# Side-chain swaps in a nanobody against acylphosphatase

The target is acylphosphatase from an unclassified Candidatus Peregrinibacteria bacterium.

Target sequence: MPAYKLKIHGKVQGVFYRDFARKQAEALDISGWAKNDSDGTVTAYIQGEEDKIDYFLVLLWSGPEASKVQNIQKEPSVEDPMITLFEIRYD

Starting nanobody, numbered sequentially like the target: DVQLQASGGGSVQAGGSLRLSCVASQNISTYSMRGWYRQVPGSQRERVALIVGSYADYAGSVEGRFTISRDNAKNSIYLQMNNLKPEDSAVYYCRASQGGDYWGQGTQVTVSS

In silico complex, binder last:
Amino acid sequence: MPAYKLKIHGKVQGVFYRDFARKQAEALDISGWAKNDSDGTVTAYIQGEEDKIDYFLVLLWSGPEASKVQNIQKEPSVEDPMITLFEIRYD
Amino acid sequence: DVQLQASGGGSVQAGGSLRLSCVASQNISTYSMRGWYRQVPGSQRERVALIVGSYADYAGSVEGRFTISRDNAKNSIYLQMNNLKPEDSAVYYCRASQGGDYWGQGTQVTVSS
Repeated sequence: MPAYKLKIHGKVQGVFYRDFARKQAEALDISGWAKNDSDGTVTAYIQGEEDKIDYFLVLLWSGPEASKVQNIQKEPSVEDPMITLFEIRYD
Repeated sequence: DVQLQASGGGSVQAGGSLRLSCVASQNISTYSMRGWYRQVPGSQRERVALIVGSYADYAGSVEGRFTISRDNAKNSIYLQMNNLKPEDSAVYYCRASQGGDYWGQGTQVTVSS
């Protein structure tokens, strides 16, 4: 199953971005996690079917109303079968 | 560096149609984001439409009237705008995100009553 690591730039912290991501991931059977980084970005790990990941990325670029996404870096990653849900992680 | 050149703007009466085009200087990956944004003077630039892979998303104000598409063979991004309204008047910018965030120079759309 395809897996990716994302780094999301813009006005993406303090705007319910990670909760938005979790809700969309749950609807699309995407597992992984999202966390706020100290540099103001959101980091995510995602895994799911490729066509569902494409749709998820469209939703992430749109984001919740209060957000303004400037860039999403997407890099291939390795599937982790132990991750079965989408979680919000905290530092 | 990706350079984007937008065209297809102009003046049209309400209810009319326009097709915007945006040509990229190099190929853009299928999984990279492409979009159209618009700006009215004195306001922030707002999202109109995005496409990643085969999936598109639209601002609620244009849903059902506008269609984003792409032609990878021509390095092109399109926005078909139907049933235009005066509130659609703006400068329209294409955007692509591939190893960086790139913007076209804009093309003016003016819709008169």

Every structure and binding effect described here is a computer prediction, with nothing measured in the laboratory.

## Trial 1: D57Y

What happens if D57, in the binder's CDR2, becomes tyrosine? The variant is expected to be a weaker binder than the starting design, which remains the reference for the next comparison.

The aspartate rests against target V58 and hydrogen-bonds to target S62, both on a helix. A bulky ring may fit poorly where a short carboxylate does both jobs, but the variant has no reliable pose to confirm this.

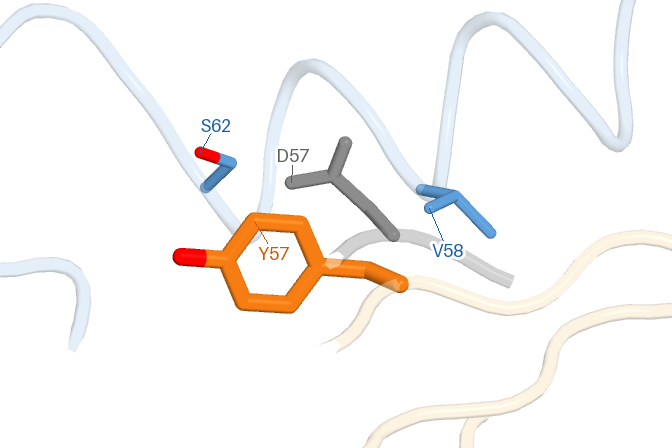
D57Y beside target V58 and S62, with the old side chain in gray, the new one in orange and target residues in blue. Only one of the repeated predictions is pictured each time, with dashes for its possible hydrogen bonds; the text goes by what most predictions agree on, which may be fewer bonds.

## Trial 2: G53S and G100Q

Does it matter if two binder glycines gain side chains, through G53S in CDR2 and G100Q in CDR3? Together they leave predicted binding about the same, and neither is kept.

S53 settles against target D54, which the glycine only grazes. Q100 finds no lasting partner, whereas G100 brushes target N71. The added contact either matters little or is offset by the other swap.

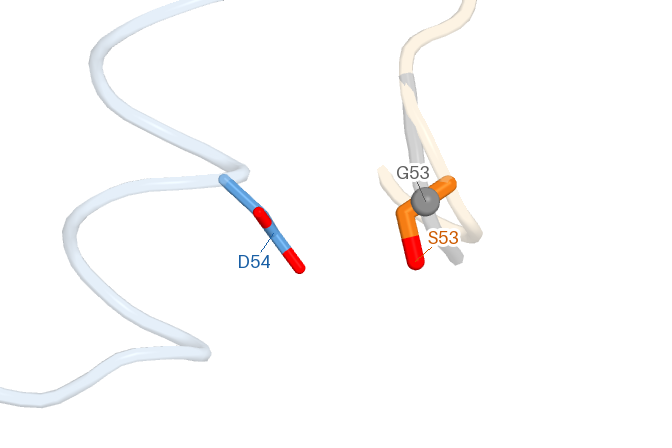
G53S shown with target D54.

## Trial 3: S32D and D101E

How does the binder fare with S32D in CDR1 and D101E in CDR3? It is expected to be a much stronger binder, and this variant becomes the reference.

S32 has no regular partner, but D32 lies against target K74 and forms a salt bridge with it. Glutamate is one carbon longer than aspartate, and where D101 hardly reaches target Q70, E101 hydrogen-bonds to it and packs against Q70 and N71. The backbone of binder G99 also gains a hydrogen bond to N71.

Binder D57 loses touch with target V58, and binder R95 gives up its bond to the target's V69 backbone. Both charge pairing and longer reach could explain the gain, and we cannot divide the credit.

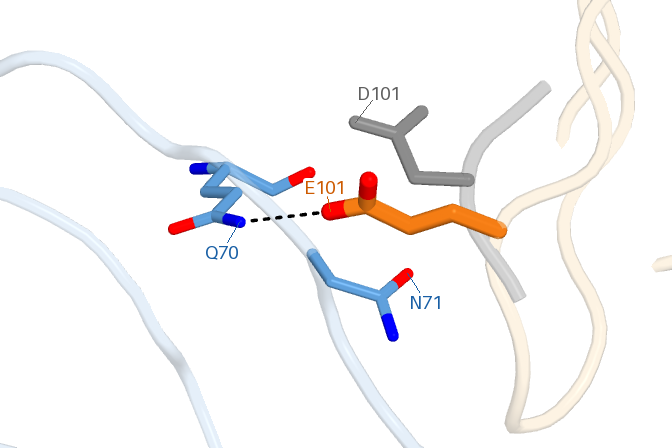
D101E shown with target Q70 and N71.

## Trial 4: Y55F and R95M

What comes of pairing Y55F in the binder's CDR2 with R95M in CDR3? A much weaker binder is expected, so the reference stands.

F55 still lies against target D51, D54 and Y55, but without a hydroxyl it cannot hydrogen-bond to D51. M95 keeps arginine's packing against target W61 while losing the bond to the target's Q70 backbone. The bond from binder G99 to target N71 also goes, though binder D57 regains target V58. Both swaps preserve packing and remove a polar group, so either could be responsible.

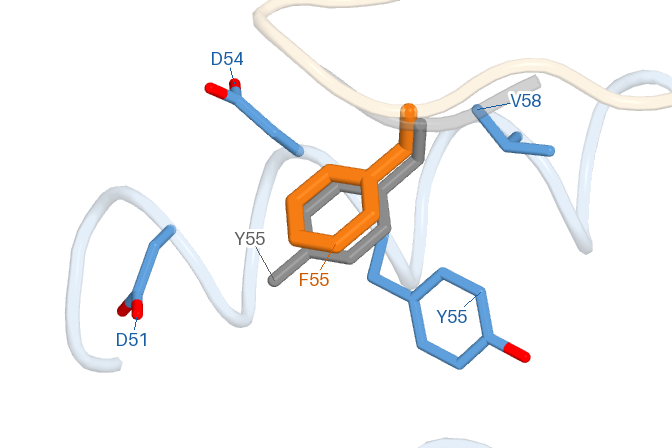
Y55F shown with target D51, D54, Y55 and V58.

## Trial 5: Y55Q

Suppose binder Y55 becomes glutamine instead: what then? This variant is expected to be a weaker binder and is set aside.

Q55 still touches target D54 and Y55, but neither packs against D51 nor bonds to it. Elsewhere, binder E101 slips off target N71 and binder D57 returns to target V58. A flexible amide probably covers this stretch of helix less well than a broad, flat ring.

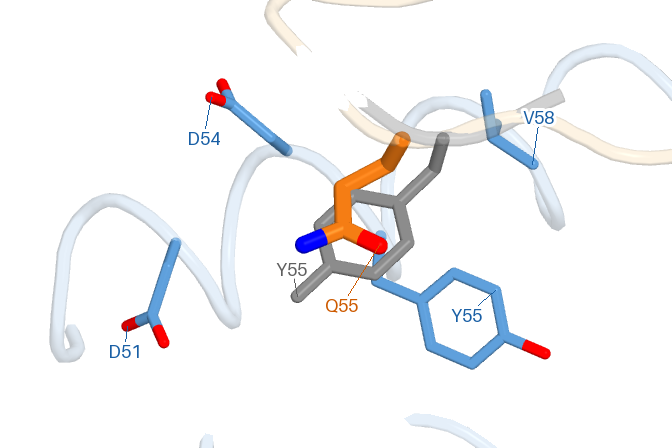
Y55Q shown with target D51, D54, Y55 and V58.

## Trial 6: S97A

What is the effect of S97A in the binder's CDR3? The variant is expected to bind about as well as the reference, which keeps its serine.

Alanine preserves the packing against target W61 but drops the hydrogen bond to target N71, and binder E101 also loses its packing on N71. The serine's bond seems to be worth little, perhaps because such polar groups can bond to water just as well.

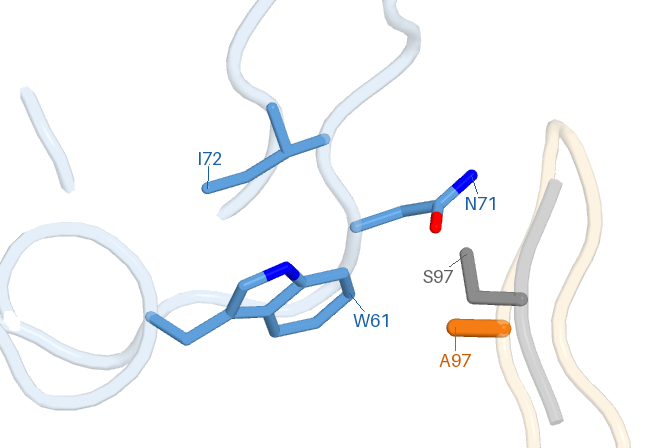
S97A shown with target W61, N71 and I72.

## Trial 7: R95S

Where does R95S, alone in CDR3, leave the binder? It is expected to be much weaker, and the swap is dropped.

Arginine lies along target W61 and donates a hydrogen bond to the target's Q70 backbone. Serine is probably too short for either role, although no dependable pose emerges to show it.

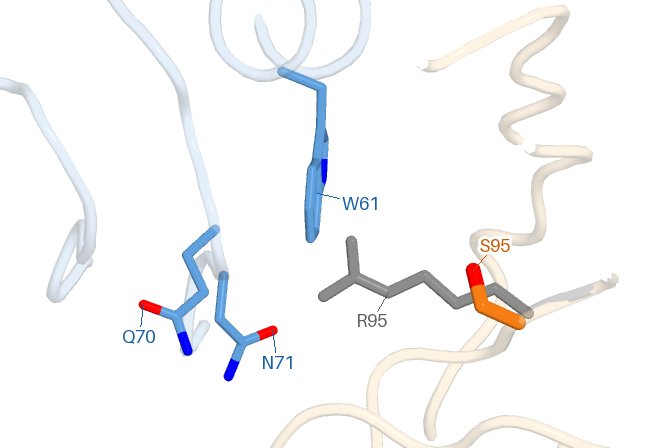
R95S laid onto the earlier design's pose, with target W61, Q70 and N71.

## Trial 8: R95N

And if binder R95 becomes asparagine? Again we expect a much weaker binder, so arginine stays.

N95 holds no consistent contact with the target, leaving both W61 and the Q70 backbone. Binder D57 regains target V58, which evidently does not compensate. An amide can donate hydrogen bonds, but on so short a stalk it apparently cannot reach the acceptor.

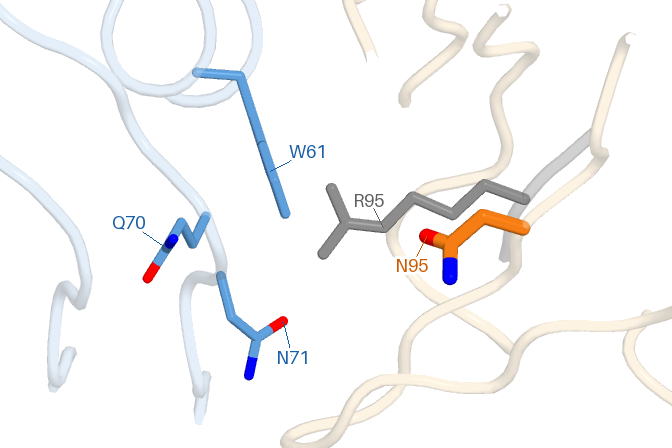
R95N shown with target W61, Q70 and N71.

## Trial 9: S97R

What does an arginine do in place of binder S97? The prediction is a much weaker binder, and the reference is unchanged.

Serine fits against target W61 while bonding to N71. The variant cannot be placed with confidence, so the cause is uncertain. Arginine may be too long for this spot, and its positive charge may be unwelcome near target K74.

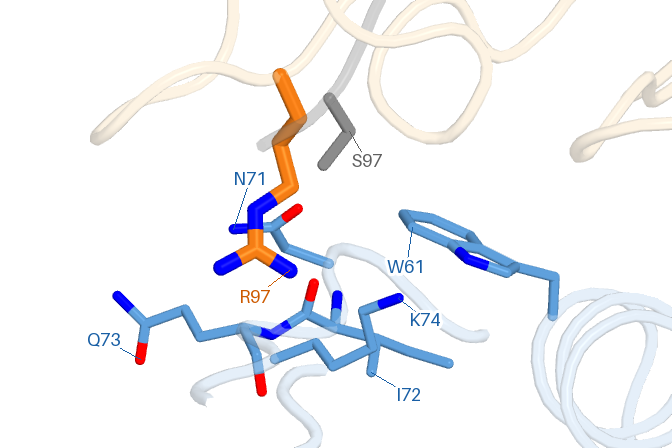
S97R laid onto the earlier design's pose, with target W61, N71, I72, Q73 and K74.

## Trial 10: S54R

How about arginine in place of S54, in the binder's CDR2? This is expected to be a stronger binder, and it takes over as the reference.

Serine only skims target D51, whereas arginine forms a salt bridge with it. No other contact changes. The target helix carries both D51 and D54 on this face, so a long, positive side chain is a natural complement and the likely source of the gain.

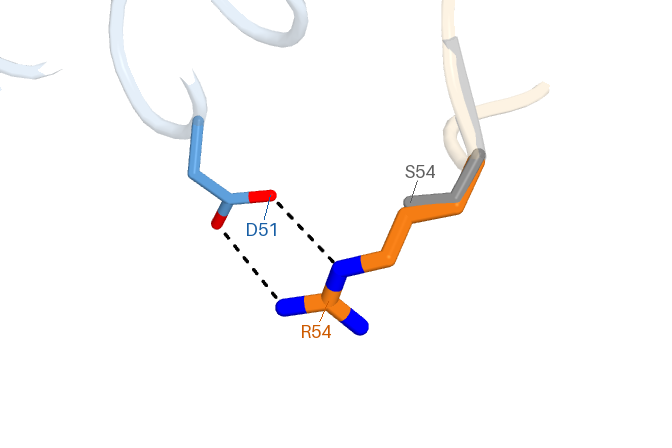
S54R shown with target D51.

## Trial 11: Y31I, R34M and S97N

What follows from Y31I and R34M in CDR1, together with S97N in CDR3? We expect a stronger binder, and all three swaps pass into the new reference.

Binder positions 31 and 34 make no sustained target contact before or after. N97, like serine, packs against target W61 and hydrogen-bonds to N71. The binder's framework Q44 gains a bond to target K68, while binder G99 loses its bond to N71 and E101 loses its hold on target Q70. These contacts do not explain the improvement, and no single swap can claim it.

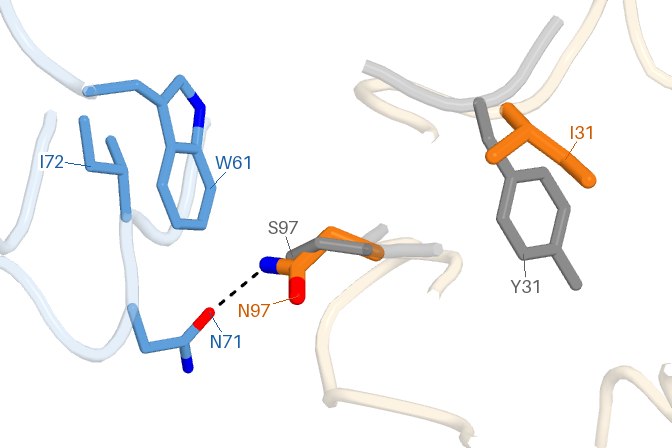
S97N and Y31I shown with target W61, N71 and I72.

## Trial 12: Y55F

What does Y55F do to the binder on its own? Expected binding is essentially unchanged, and the reference retains tyrosine.

Phenylalanine gives up the hydrogen bond to target D51 and the contact with V58, but still covers target D51, D54 and Y55. Binder D32 gains packing against target K74. Taken with the glutamine result, this suggests that the ring matters more than its hydroxyl. It also points to R95M as the main cost in trial 4, although the reference has changed since then.

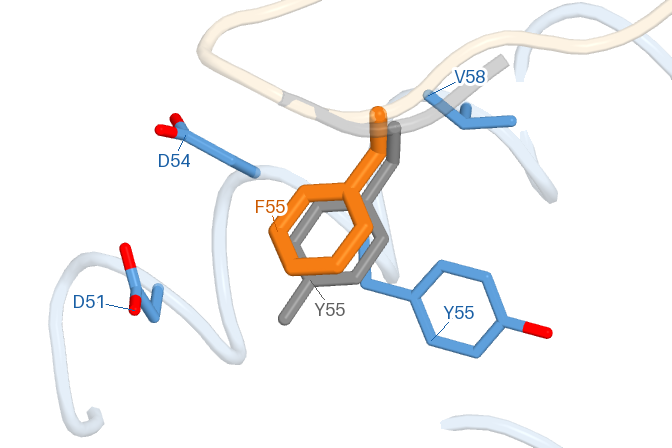
Y55F shown with target D51, D54, Y55 and V58.

## Trial 13: V52F

What if V52, in the binder's CDR2, grows into phenylalanine? The result is expected to be a much weaker binder, so valine stays.

Valine nestles against target D54, L57 and V58. Phenylalanine keeps L57 and V58 but trades D54 for W61. A larger hydrophobic group helps only if there is room, and this ring may crowd a site that valine already fills.

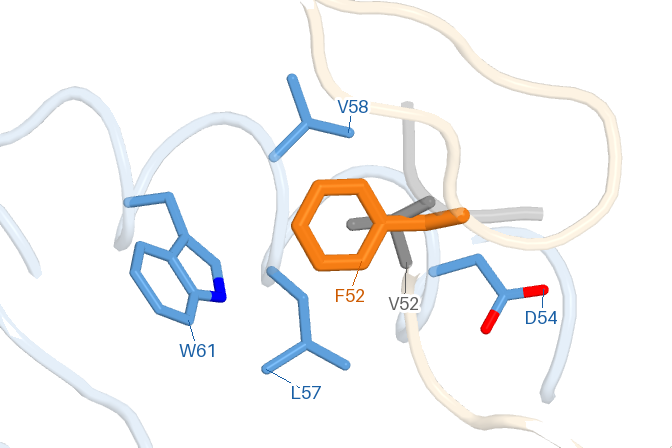
V52F shown with target D54, L57, V58 and W61.

## Trial 14: N97K

How does lysine compare with N97 in the binder's CDR3? It is expected to make a much weaker binder and is not adopted.

K97 touches target W61 and N71 but lacks asparagine's hydrogen bond to N71. That loss alone is an unlikely cause, since alanine does without the bond at little cost. Lysine and arginine share length and positive charge, and either property could be the trouble.

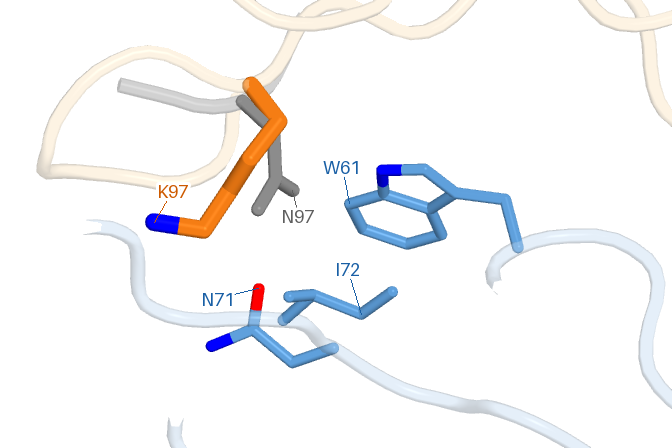
N97K shown with target W61, N71 and I72.

## Trial 15: R95G

What happens when R95G removes that binder side chain altogether? A weaker binder is expected, and the reference holds.

Glycine loses both the packing against target W61 and the bond to the Q70 backbone, again suggesting that reach matters. The contacts do not explain why the penalty is milder than with serine or asparagine, which were compared with an earlier reference.

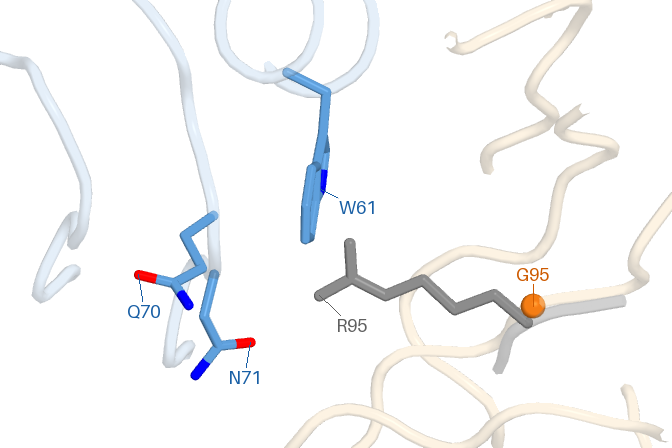
R95G shown with target W61, Q70 and N71.

## Trial 16: G53R

What does G53R bring to the binder's CDR2? The variant is expected to be a stronger binder and becomes the reference.

Where glycine scarcely meets target D54, arginine packs against it and forms a salt bridge. Serine also touches D54 in trial 2, with no net gain for that pair of swaps, so charge is the likelier benefit.

The surroundings shift too. Binder L50 picks up target S62, binder D57 meets target L59, and binder R95 regains the target's V69 backbone. In exchange, binder D32 loses its salt bridge to K74, V52 leaves D54, and the binder's Y55 no longer bonds to D51.

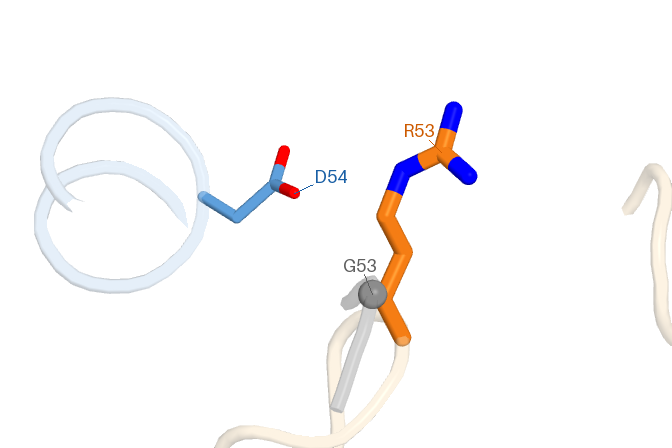
G53R shown with target D54.

## Trial 17: G99D

Does an aspartate in place of G99, in CDR3, change the picture? It is expected to give a weaker binder, so glycine is retained.

G99 lightly touches target N71, while D99 has no stable partner. The salt bridge from binder R53 to target D54 disappears as well. The loop may rely on glycine's backbone freedom, though the contacts do not show how the effect would spread to CDR2.

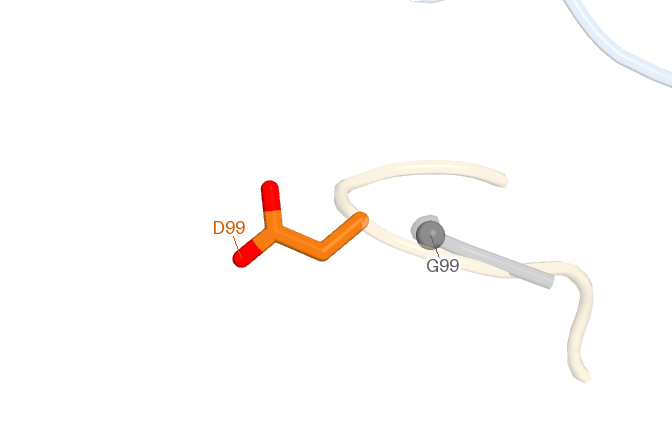
G99D, with no target residue near enough to be drawn.

## Trial 18: R95W and E101S

What results from combining R95W and E101S in CDR3? This design is expected to be a much weaker binder, and both swaps are discarded.

W95 packs against target W61 but makes none of arginine's bonds to the backbone of target V69 and Q70. S101 loses what little contact glutamate has with Q70. Along the target helix, binder M33 gains V58, V52 trades L57 for D54, L50 leaves S62 and D57 leaves L59. The lost backbone bonds are the likelier cause, but E101S may contribute.

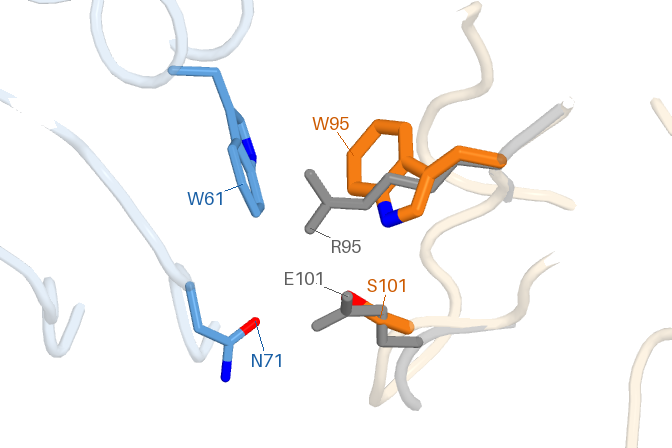
R95W and E101S, with the old binder laid onto the new pose beside target W61 and N71.

## Trial 19: R95Q

What about glutamine in place of binder R95? Here the expectation is a much weaker binder, and the reference stays as it is.

Q95 forms no persistent contact, so the bonds to the backbone of target V69 and Q70 vanish. A new bond from the binder's framework R47 to the target's S62 backbone does not make up for them. Even this longer amide seems unable to match the reach and hydrogen-bond donors of arginine.

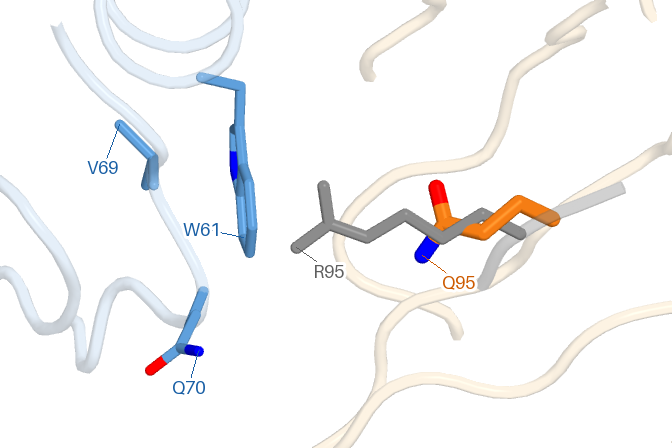
R95Q shown with target W61, V69 and Q70.

## The final design

The best design overall comes from trial 16 and carries Y31I, S32D, R34M, G53R, S54R, S97N and D101E. It is expected to be a much stronger binder than the starting nanobody, and its interface is predicted with confidence.

Final sequence: DVQLQASGGGSVQAGGSLRLSCVASQNISTIDMMGWYRQVPGSQRERVALIVRRYADYAGSVEGRFTISRDNAKNSIYLQMNNLKPEDSAVYYCRANQGGEYWGQGTQVTVSS

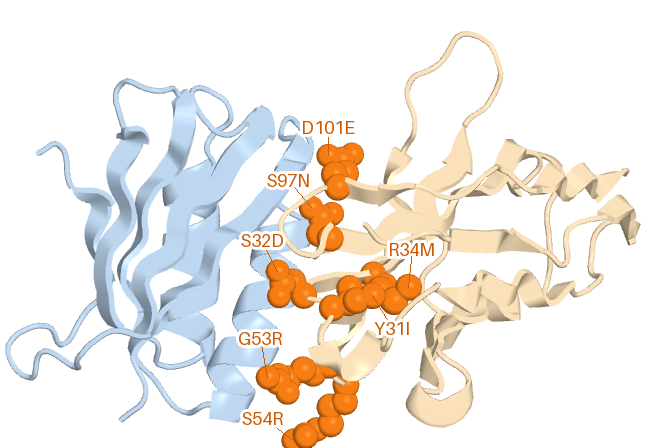
The whole final complex, with the target in pale blue, the binder in pale orange and side chains that differ from the start as orange spheres.

## What this target wants from a binder

At the acidic end of the target helix, the predictions favor arginine at binder positions 53 and 54. Each improves predicted binding while pairing with an aspartate, although only the bridge from R53 to target D54 shows up steadily in the final model. Position 55 favors an aromatic ring, with the hydroxyl optional.

Further along, the predictions favor compact side chains: valine at 52 against target L57 and V58, and aspartate at 57 against V58, L59 and S62. Binder M33 and L50 cover target W61, and R47 meets S62, but these three were never varied.

On the target's strand, the clearest preference is for binder R95, which bonds to the backbone of V69 and Q70. Every variant that replaces it is predicted to be weaker. Position 97, against target W61, accepts alanine, serine or asparagine, and the final N97 also bonds to the Q70 backbone. D32 and E101 bring a large predicted gain as a pair, though their contacts later fade.

The predictions disfavor aromatic bulk at binder positions 52 and 57, glutamine at 55, long positive side chains at 97, aspartate at 99 and, most consistently, giving up the arginine at 95.